# Mutating a minibinder against a PilZ domain-containing protein

The target was a PilZ domain-containing protein from Novosphingobium.

Target sequence: MNRPFLQRRSRRQPVSLAAQCRTANGLRDQGEISDITAEGCCLRVTGLFFRVGMRLVIRPQGLEGLTGIVRWVSGNCAGVEFDCPLYTPVVDHLVRLHATFTPEWRAVG

Starting binder sequence: QGFDMETFDAEALYRKGGPLAVVNVLGRGFKYMAKKGPKALKKHLKFAKRVKKRAAKKMSPKDRKFFLEAMSKMIKEIEEEIAEMEAQ

Predicted structure:
Amino acid sequence: MNRPFLQRRSRRQPVSLAAQCRTANGLRDQGEISDITAEGCCLRVTGLFFRVGMRLVIRPQGLEGLTGIVRWVSGNCAGVEFDCPLYTPVVDHLVRLHATFTPEWRAVG
Amino acid sequence: QGFDMETFDAEALYRKGGPLAVVNVLGRGFKYMAKKGPKALKKHLKFAKRVKKRAAKKMSPKDRKFFLEAMSKMIKEIEEEIAEMEAQ
């Protein structure tokens, strides 16, 4: 297998998007969204402790508050599924504005 | 949960989340109205055109440029969807 679609490292592009988050019991933290799709995001925080099933309100910089539920946890990172999907061109725009470009090589295409 | 033109407030959305919040809510309205059929989607098209014109006037120049471009693309998508629905 020479250079097929496996040369792509991810179907989602990394982003660095500031976000506020708040738990159902009112705890708040500043965080960072590290990837995003219409259906959800990966959220990193410094002060909150996440659990699967926890409900959050996430406010990315430049958007309204988005409600969702924690689907997985890995350290200080959580995968959050949004209750209502985002409009896809909004996601595309956020990715374009906040994409993190790695210096590593990318797949030839 | 759907979309309600009578409670839509572009100025409030813009103050809270900038032009992107306005586009996001209108885009969700588009998808909702498309599920209801071409007549509902045509109503949304007229509404989106009205919001594009009125809301842009109250935005900063940078936000206005982004907003007008995003709304033009959405309107084109809505028109294409209506055409596809009516061709079937």

All structures and changes in binding described here were predicted by a computational model, not measured.

## Trial 1: F30L

For F30L, the model expected binding to hold. In the binder's second helix, F30 had packed against target Y87, whereas the smaller leucine only grazed it. Elsewhere, binder A21 gained contact with target E64. The ring at position 30 appeared dispensable, but the starting design remained the current lead.

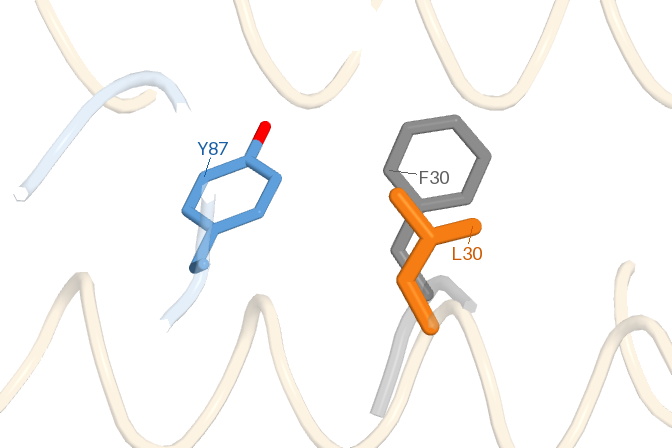
F30L near target Y87, with the old side chain gray, the new one orange and target residues blue, as in all the close-ups. These views use one predicted model apiece and draw its polar contacts as dashes; some don't hold up in repeat predictions, and the text doesn't count them.

## Trial 2: M74V

For M74V, predicted binding to the target was lower. M74, in the binder's fourth helix, had rested against target Y87. With valine, the model could not place the binder reliably. A short, branched side chain may have lacked the reach of methionine, and the mutation was dropped.

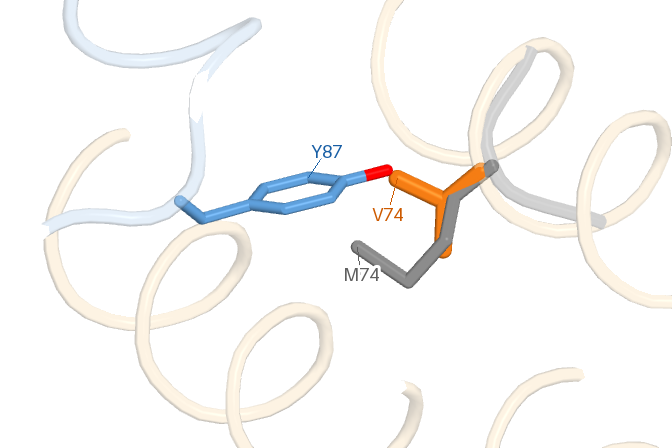
M74V beside target Y87, with the variant laid onto the earlier design's pose.

## Trial 3: M74L

With M74L, binding was predicted to weaken. Leucine still packed against target Y87, so the contacts alone did not explain the loss. Since both branched replacements fared worse, the site may have preferred a long, flexible chain that could settle around the tyrosine ring. M74 was retained.

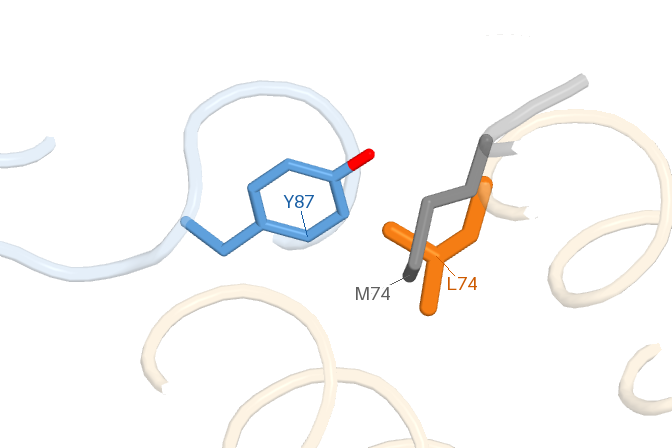
M74L beside target Y87.

## Trial 4: G27F

For G27F, the model expected binding to rise. Glycine, in the binder's second helix, had scarcely reached target Y87, while phenylalanine packed against both L86 and Y87 in that target loop. Binder N24 also traded target L63 for L86, binder R28 reached target C84, and binder F66 reached target P89. The ring probably filled vacant space against a hydrophobic surface. This variant became the current lead.

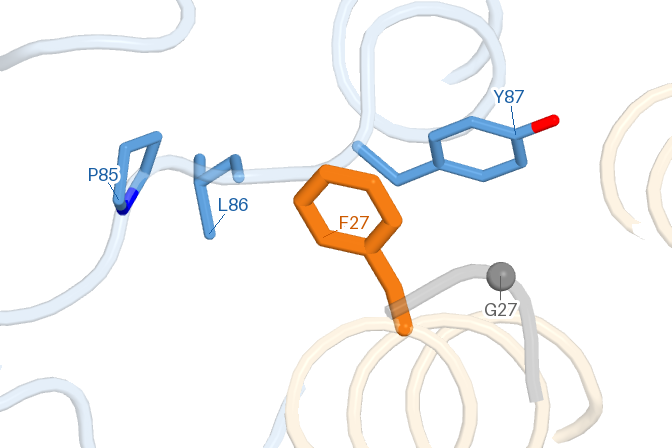
G27F with target P85, L86 and Y87.

## Trial 5: R28Q

For R28Q, computed binding to the target was lower. From the binder's second helix, R28 had formed a salt bridge with target E64 and leaned against target C84. The shorter, neutral glutamine did neither and only brushed target L66. A new contact between binder L13 and target E64 apparently could not replace the charge pair, so R28 stayed.

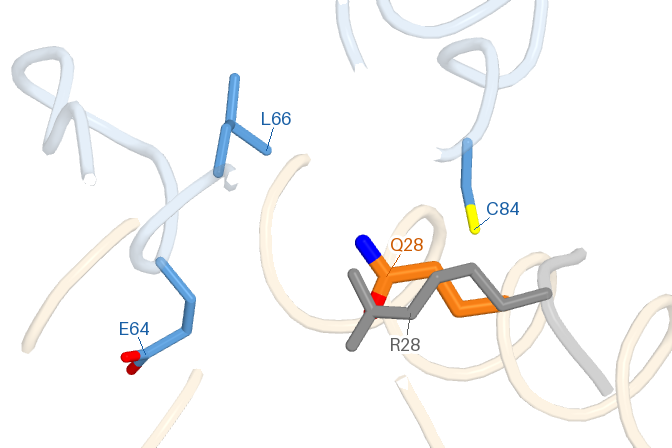
R28Q with target E64, L66 and C84.

## Trial 6: F27L

With F27L, predicted binding weakened sharply. Phenylalanine had covered target L86 and Y87, but leucine yielded no dependable model of the complex. Together with the earlier glycine, this suggested that the position needed a broad aromatic surface and that hydrophobicity alone was insufficient. The current lead kept F27.

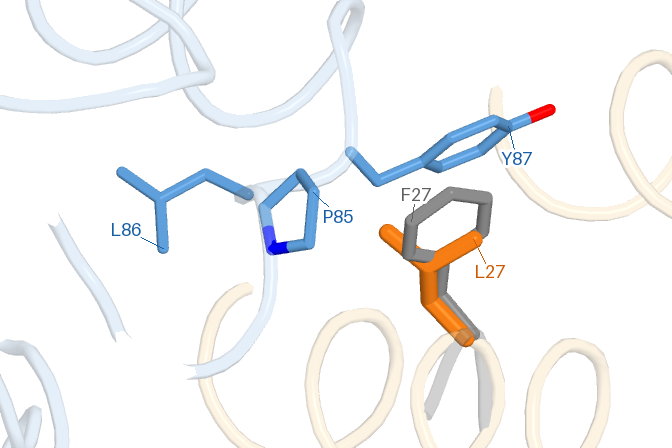
F27L near target P85, L86 and Y87, with the variant laid onto the earlier design's pose.

## Trial 7: A21H, N24W and F27L

For A21H, N24W and F27L together, the model expected binding to fall steeply. All three lay in the binder's second helix. A21 had sat at the edge of target L63 and E64, while N24 had packed against target L86 and hydrogen-bonded to the backbone of target Y87. The variant's placement was too uncertain to assign contacts. F27L had caused a large loss by itself, so little could be learned about the other two mutations, and none was kept.

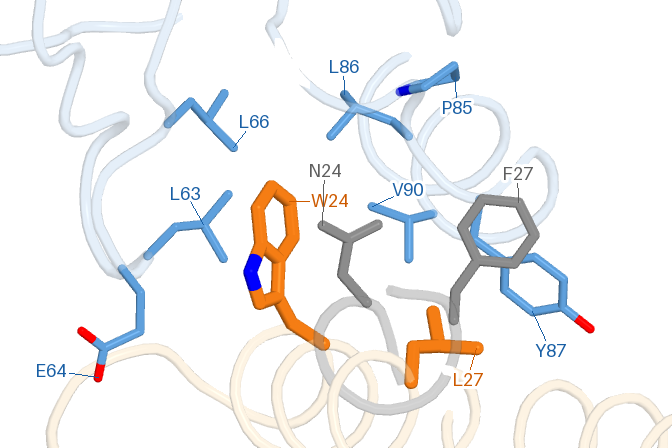
N24W and F27L with target L63, E64, L66, P85, L86, Y87 and V90.

## Trial 8: N24E

For N24E, modelled binding to the target was lower. Glutamate preserved both the packing against target L86 and the hydrogen bond to the target Y87 backbone. However, binder F27 lost target L86, binder R28 lost target C84, and binder F66 lost target V90. The longer side chain, bringing negative charge near target E64, may have unsettled the surrounding fit. N24 was retained.

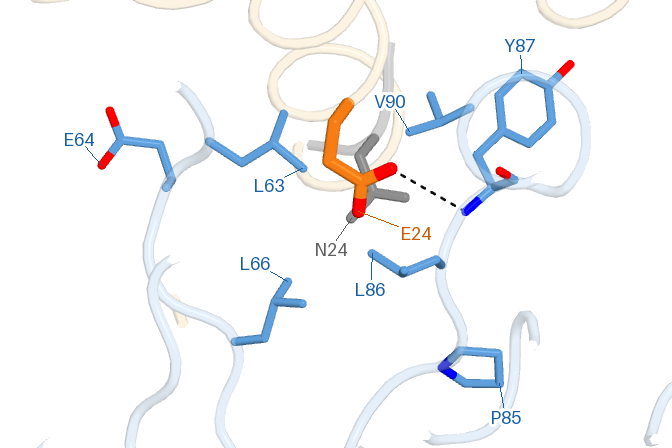
N24E with target L63, E64, L66, P85, L86, Y87 and V90.

## Trial 9: L13I

With L13I, binding was predicted to hold steady. L13, in the binder's first helix, had only skimmed target E64, and isoleucine made no consistent contact. Binder N24 gained packing against target E64, and binder R28 a hydrogen bond to the backbone of target G65, without a clear benefit. Position 13 seemed peripheral, and the current lead was unchanged.

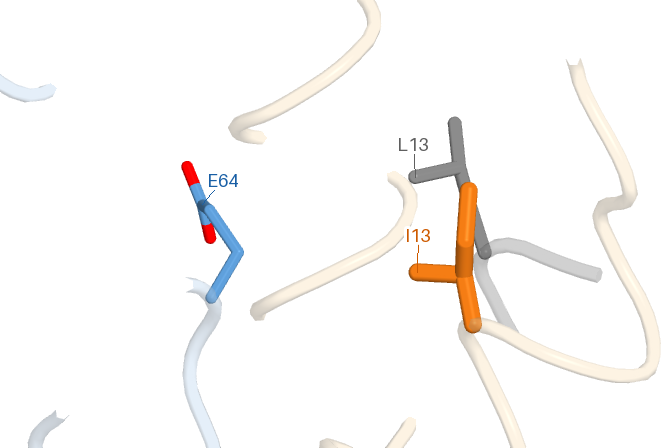
L13I near target E64.

## Trial 10: N24L, V25T and F66L

For N24L, V25T and F66L together, the model expected a large fall in binding. Leucine at binder position 24 still met target L86 but lost the hydrogen bond to the Y87 backbone. Next door, threonine formed a hydrogen bond with target E64, which valine had hardly reached.

In the binder's fourth helix, F66 had spanned target P89, V90 and H93, whereas leucine kept only H93. Binder F27 and R28 also lost their packing against target L86 and C84, respectively. These losses plausibly outweighed the new bond, though no single mutation could be blamed. The set was discarded.

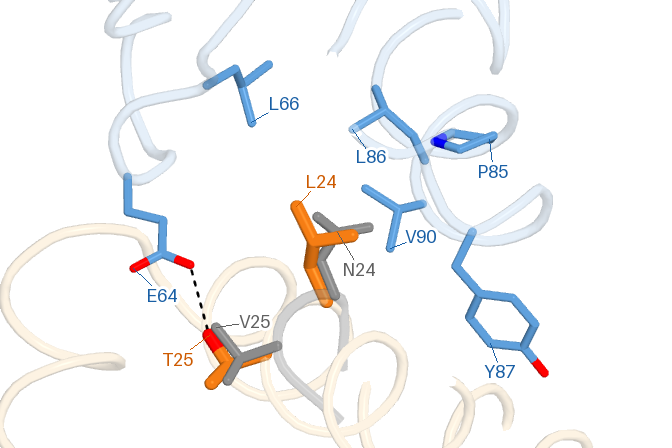
N24L and V25T with target E64, L66, P85, L86, Y87 and V90.

## Trial 11: L20A

For L20A, predicted binding to the target was much higher. L20, in the binder's second helix, had packed against target L63, V90, H93 and L94. Alanine made only glancing contact with target G62, L63, V90 and H93, so added packing at this position could not account for the gain. Leucine may have been too bulky, preventing the helix from seating comfortably. The variant became the current lead.

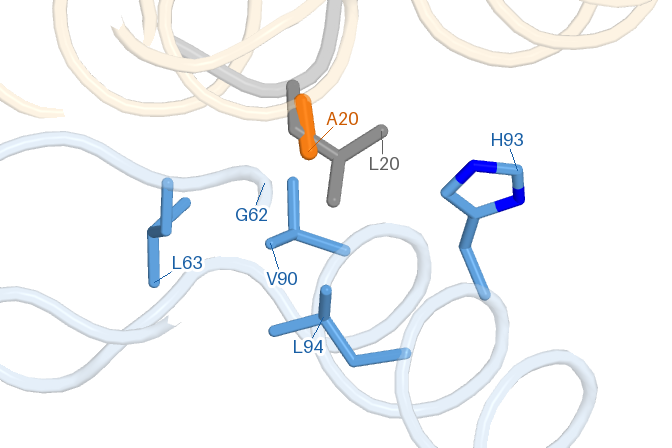
L20A with target G62, L63, V90, H93 and L94.

## Trial 12: N24H, F66A and K73W

With N24H, F66A and K73W, binding was predicted to weaken greatly. In the current lead, binder N24 hydrogen-bonded to target E64 and the Y87 backbone while packing against L86 and V90. From the binder's fourth helix, F66 covered target P89, V90 and H93, and K73 lay against P89. The variant could not be positioned with confidence. Disturbing both helices at once may have removed too much support, but the individual effects were inseparable, and all three mutations were dropped.

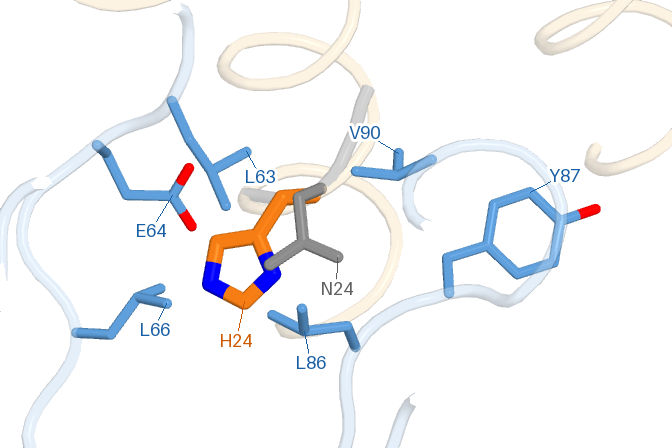
N24H near target L63, E64, L66, L86, Y87 and V90, with the variant laid onto the earlier design's pose.

## Trial 13: G17P

For G17P, the model expected binding to stay about level. G17, in the loop before the binder's second helix, had formed a backbone-to-backbone hydrogen bond with target L63. Proline, which has no backbone NH and restricts loop geometry, made no lasting contact, and the binder shifted on the target. The bond thus appeared expendable, but the mutation was not adopted in this trial.

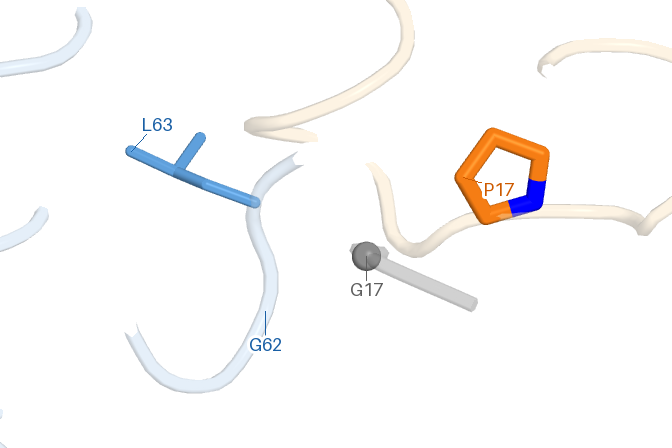
G17P near target G62 and L63.

## Trial 14: V23L

For V23L, computed binding to the target was far lower. V23, in the binder's second helix, had fitted against target Y87 and V90, whereas leucine kept only V90. Binder N24 lost its hydrogen bond to target E64 and its packing against L86, and binder A21 lost target L63. New contacts from binder K16 to target G62 and from the binder A70 backbone to target Y87 did not compensate. The extra carbon probably pushed a closely fitted helix out of place, and V23 stayed.

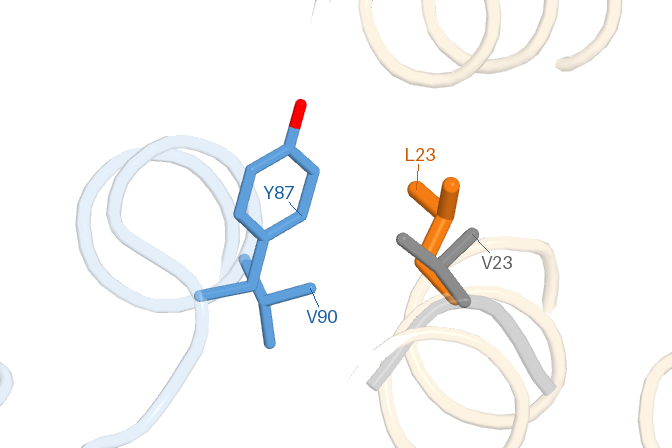
V23L with target Y87 and V90.

## Trial 15: G17P, P19V and K31M

With G17P, P19V and K31M, predicted binding improved. This time, binder P17 packed against target G62 and L63, replacing glycine's backbone hydrogen bond. In the binder's second helix, V19 only grazed target H93, as proline had. Farther along, methionine packed against target C84, where lysine had made no stable contact, a reasonable match of two hydrophobic side chains.

G17P alone had been neutral, so the gain seemed to require at least one of its partners, although neither was tested separately. All three were carried into the current lead.

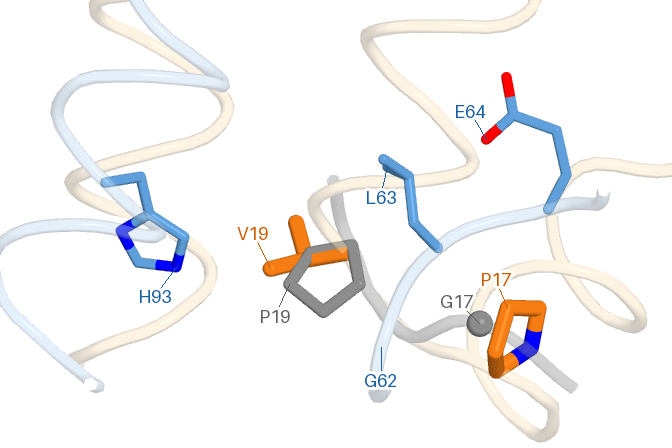
G17P and P19V with target G62, L63, E64 and H93.

## Trial 16: F66M

For F66M, the model expected binding to fall markedly. Like leucine before it, methionine kept target H93 but lost P89 and V90. The binder also shifted, and its P17 came away from target G62 and L63. This single mutation suggested that a flat, rigid ring was needed to span the target's helical surface. F66 was retained.

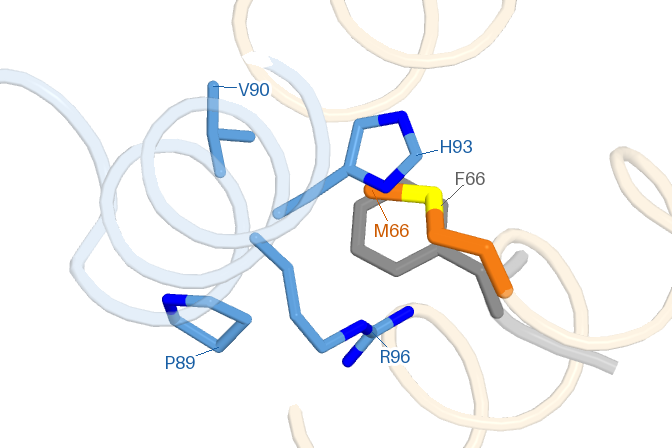
F66M with target P89, V90, H93 and R96.

## Trial 17: A70T

For A70T, predicted binding to the target was steady. In the binder's fourth helix, threonine packed against target Y87 and P89, which alanine had only approached. Binder F66 lost its contact with P89, however, so the gain and loss may have cancelled. The mutation was not kept.

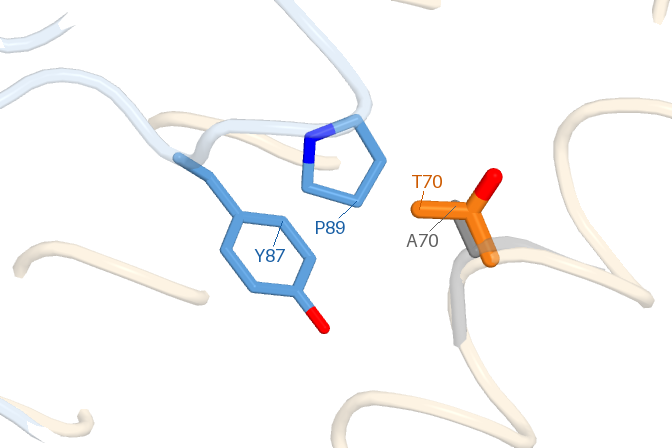
A70T with target Y87 and P89, with the old binder laid onto the new pose.

## What the target wants from a binder

The best design was the lead from trial 15, carrying G17P, P19V, L20A, G27F and K31M. Its interface was modelled with confidence, and its predicted binding was far better than that of the starting design.

Final binder sequence: QGFDMETFDAEALYRKPGVAAVVNVLFRGFMYMAKKGPKALKKHLKFAKRVKKRAAKKMSPKDRKFFLEAMSKMIKEIEEEIAEMEAQ

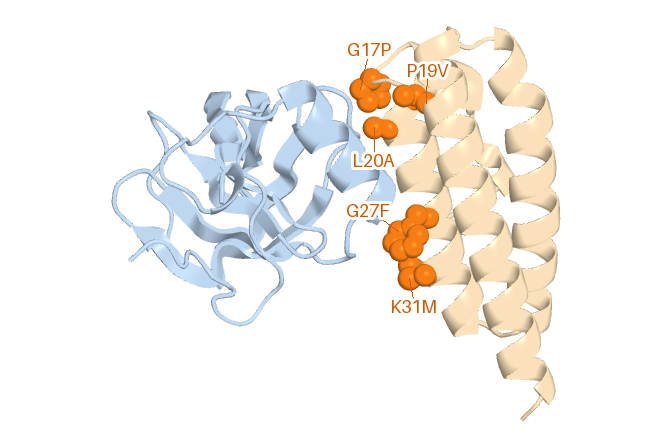
The final complex, with the target pale blue, the binder pale orange and the side chains that differ from the start as orange spheres.

The predictions favored enclosing target Y87 between the binder's second and fourth helices. This took a compact valine at binder position 23, an aromatic ring at 27 that also covered target L86, and a flexible methionine at 74, with binder E77 supplying a hydrogen bond. A second ring, binder F66, spanned target P89, V90 and H93, with binder K73 also resting on P89.

Around target E64, the predictions favored a positive charge at binder position 28 and a small, neutral amide at 24 that could bond to both E64 and the Y87 backbone. Binder position 20 did much better with alanine than with leucine. Binder P17 against target G62 and L63, and M31 against target C84, extended the interface, but were supported only as a group with V19.

The predictions argued against bulk at binder positions 20 and 23, aliphatic replacements for the rings at 27 and 66, branched side chains at 74, an acid at 24 and loss of the charge at 28. Conservative changes at 13, 30 and 70 made little predicted difference.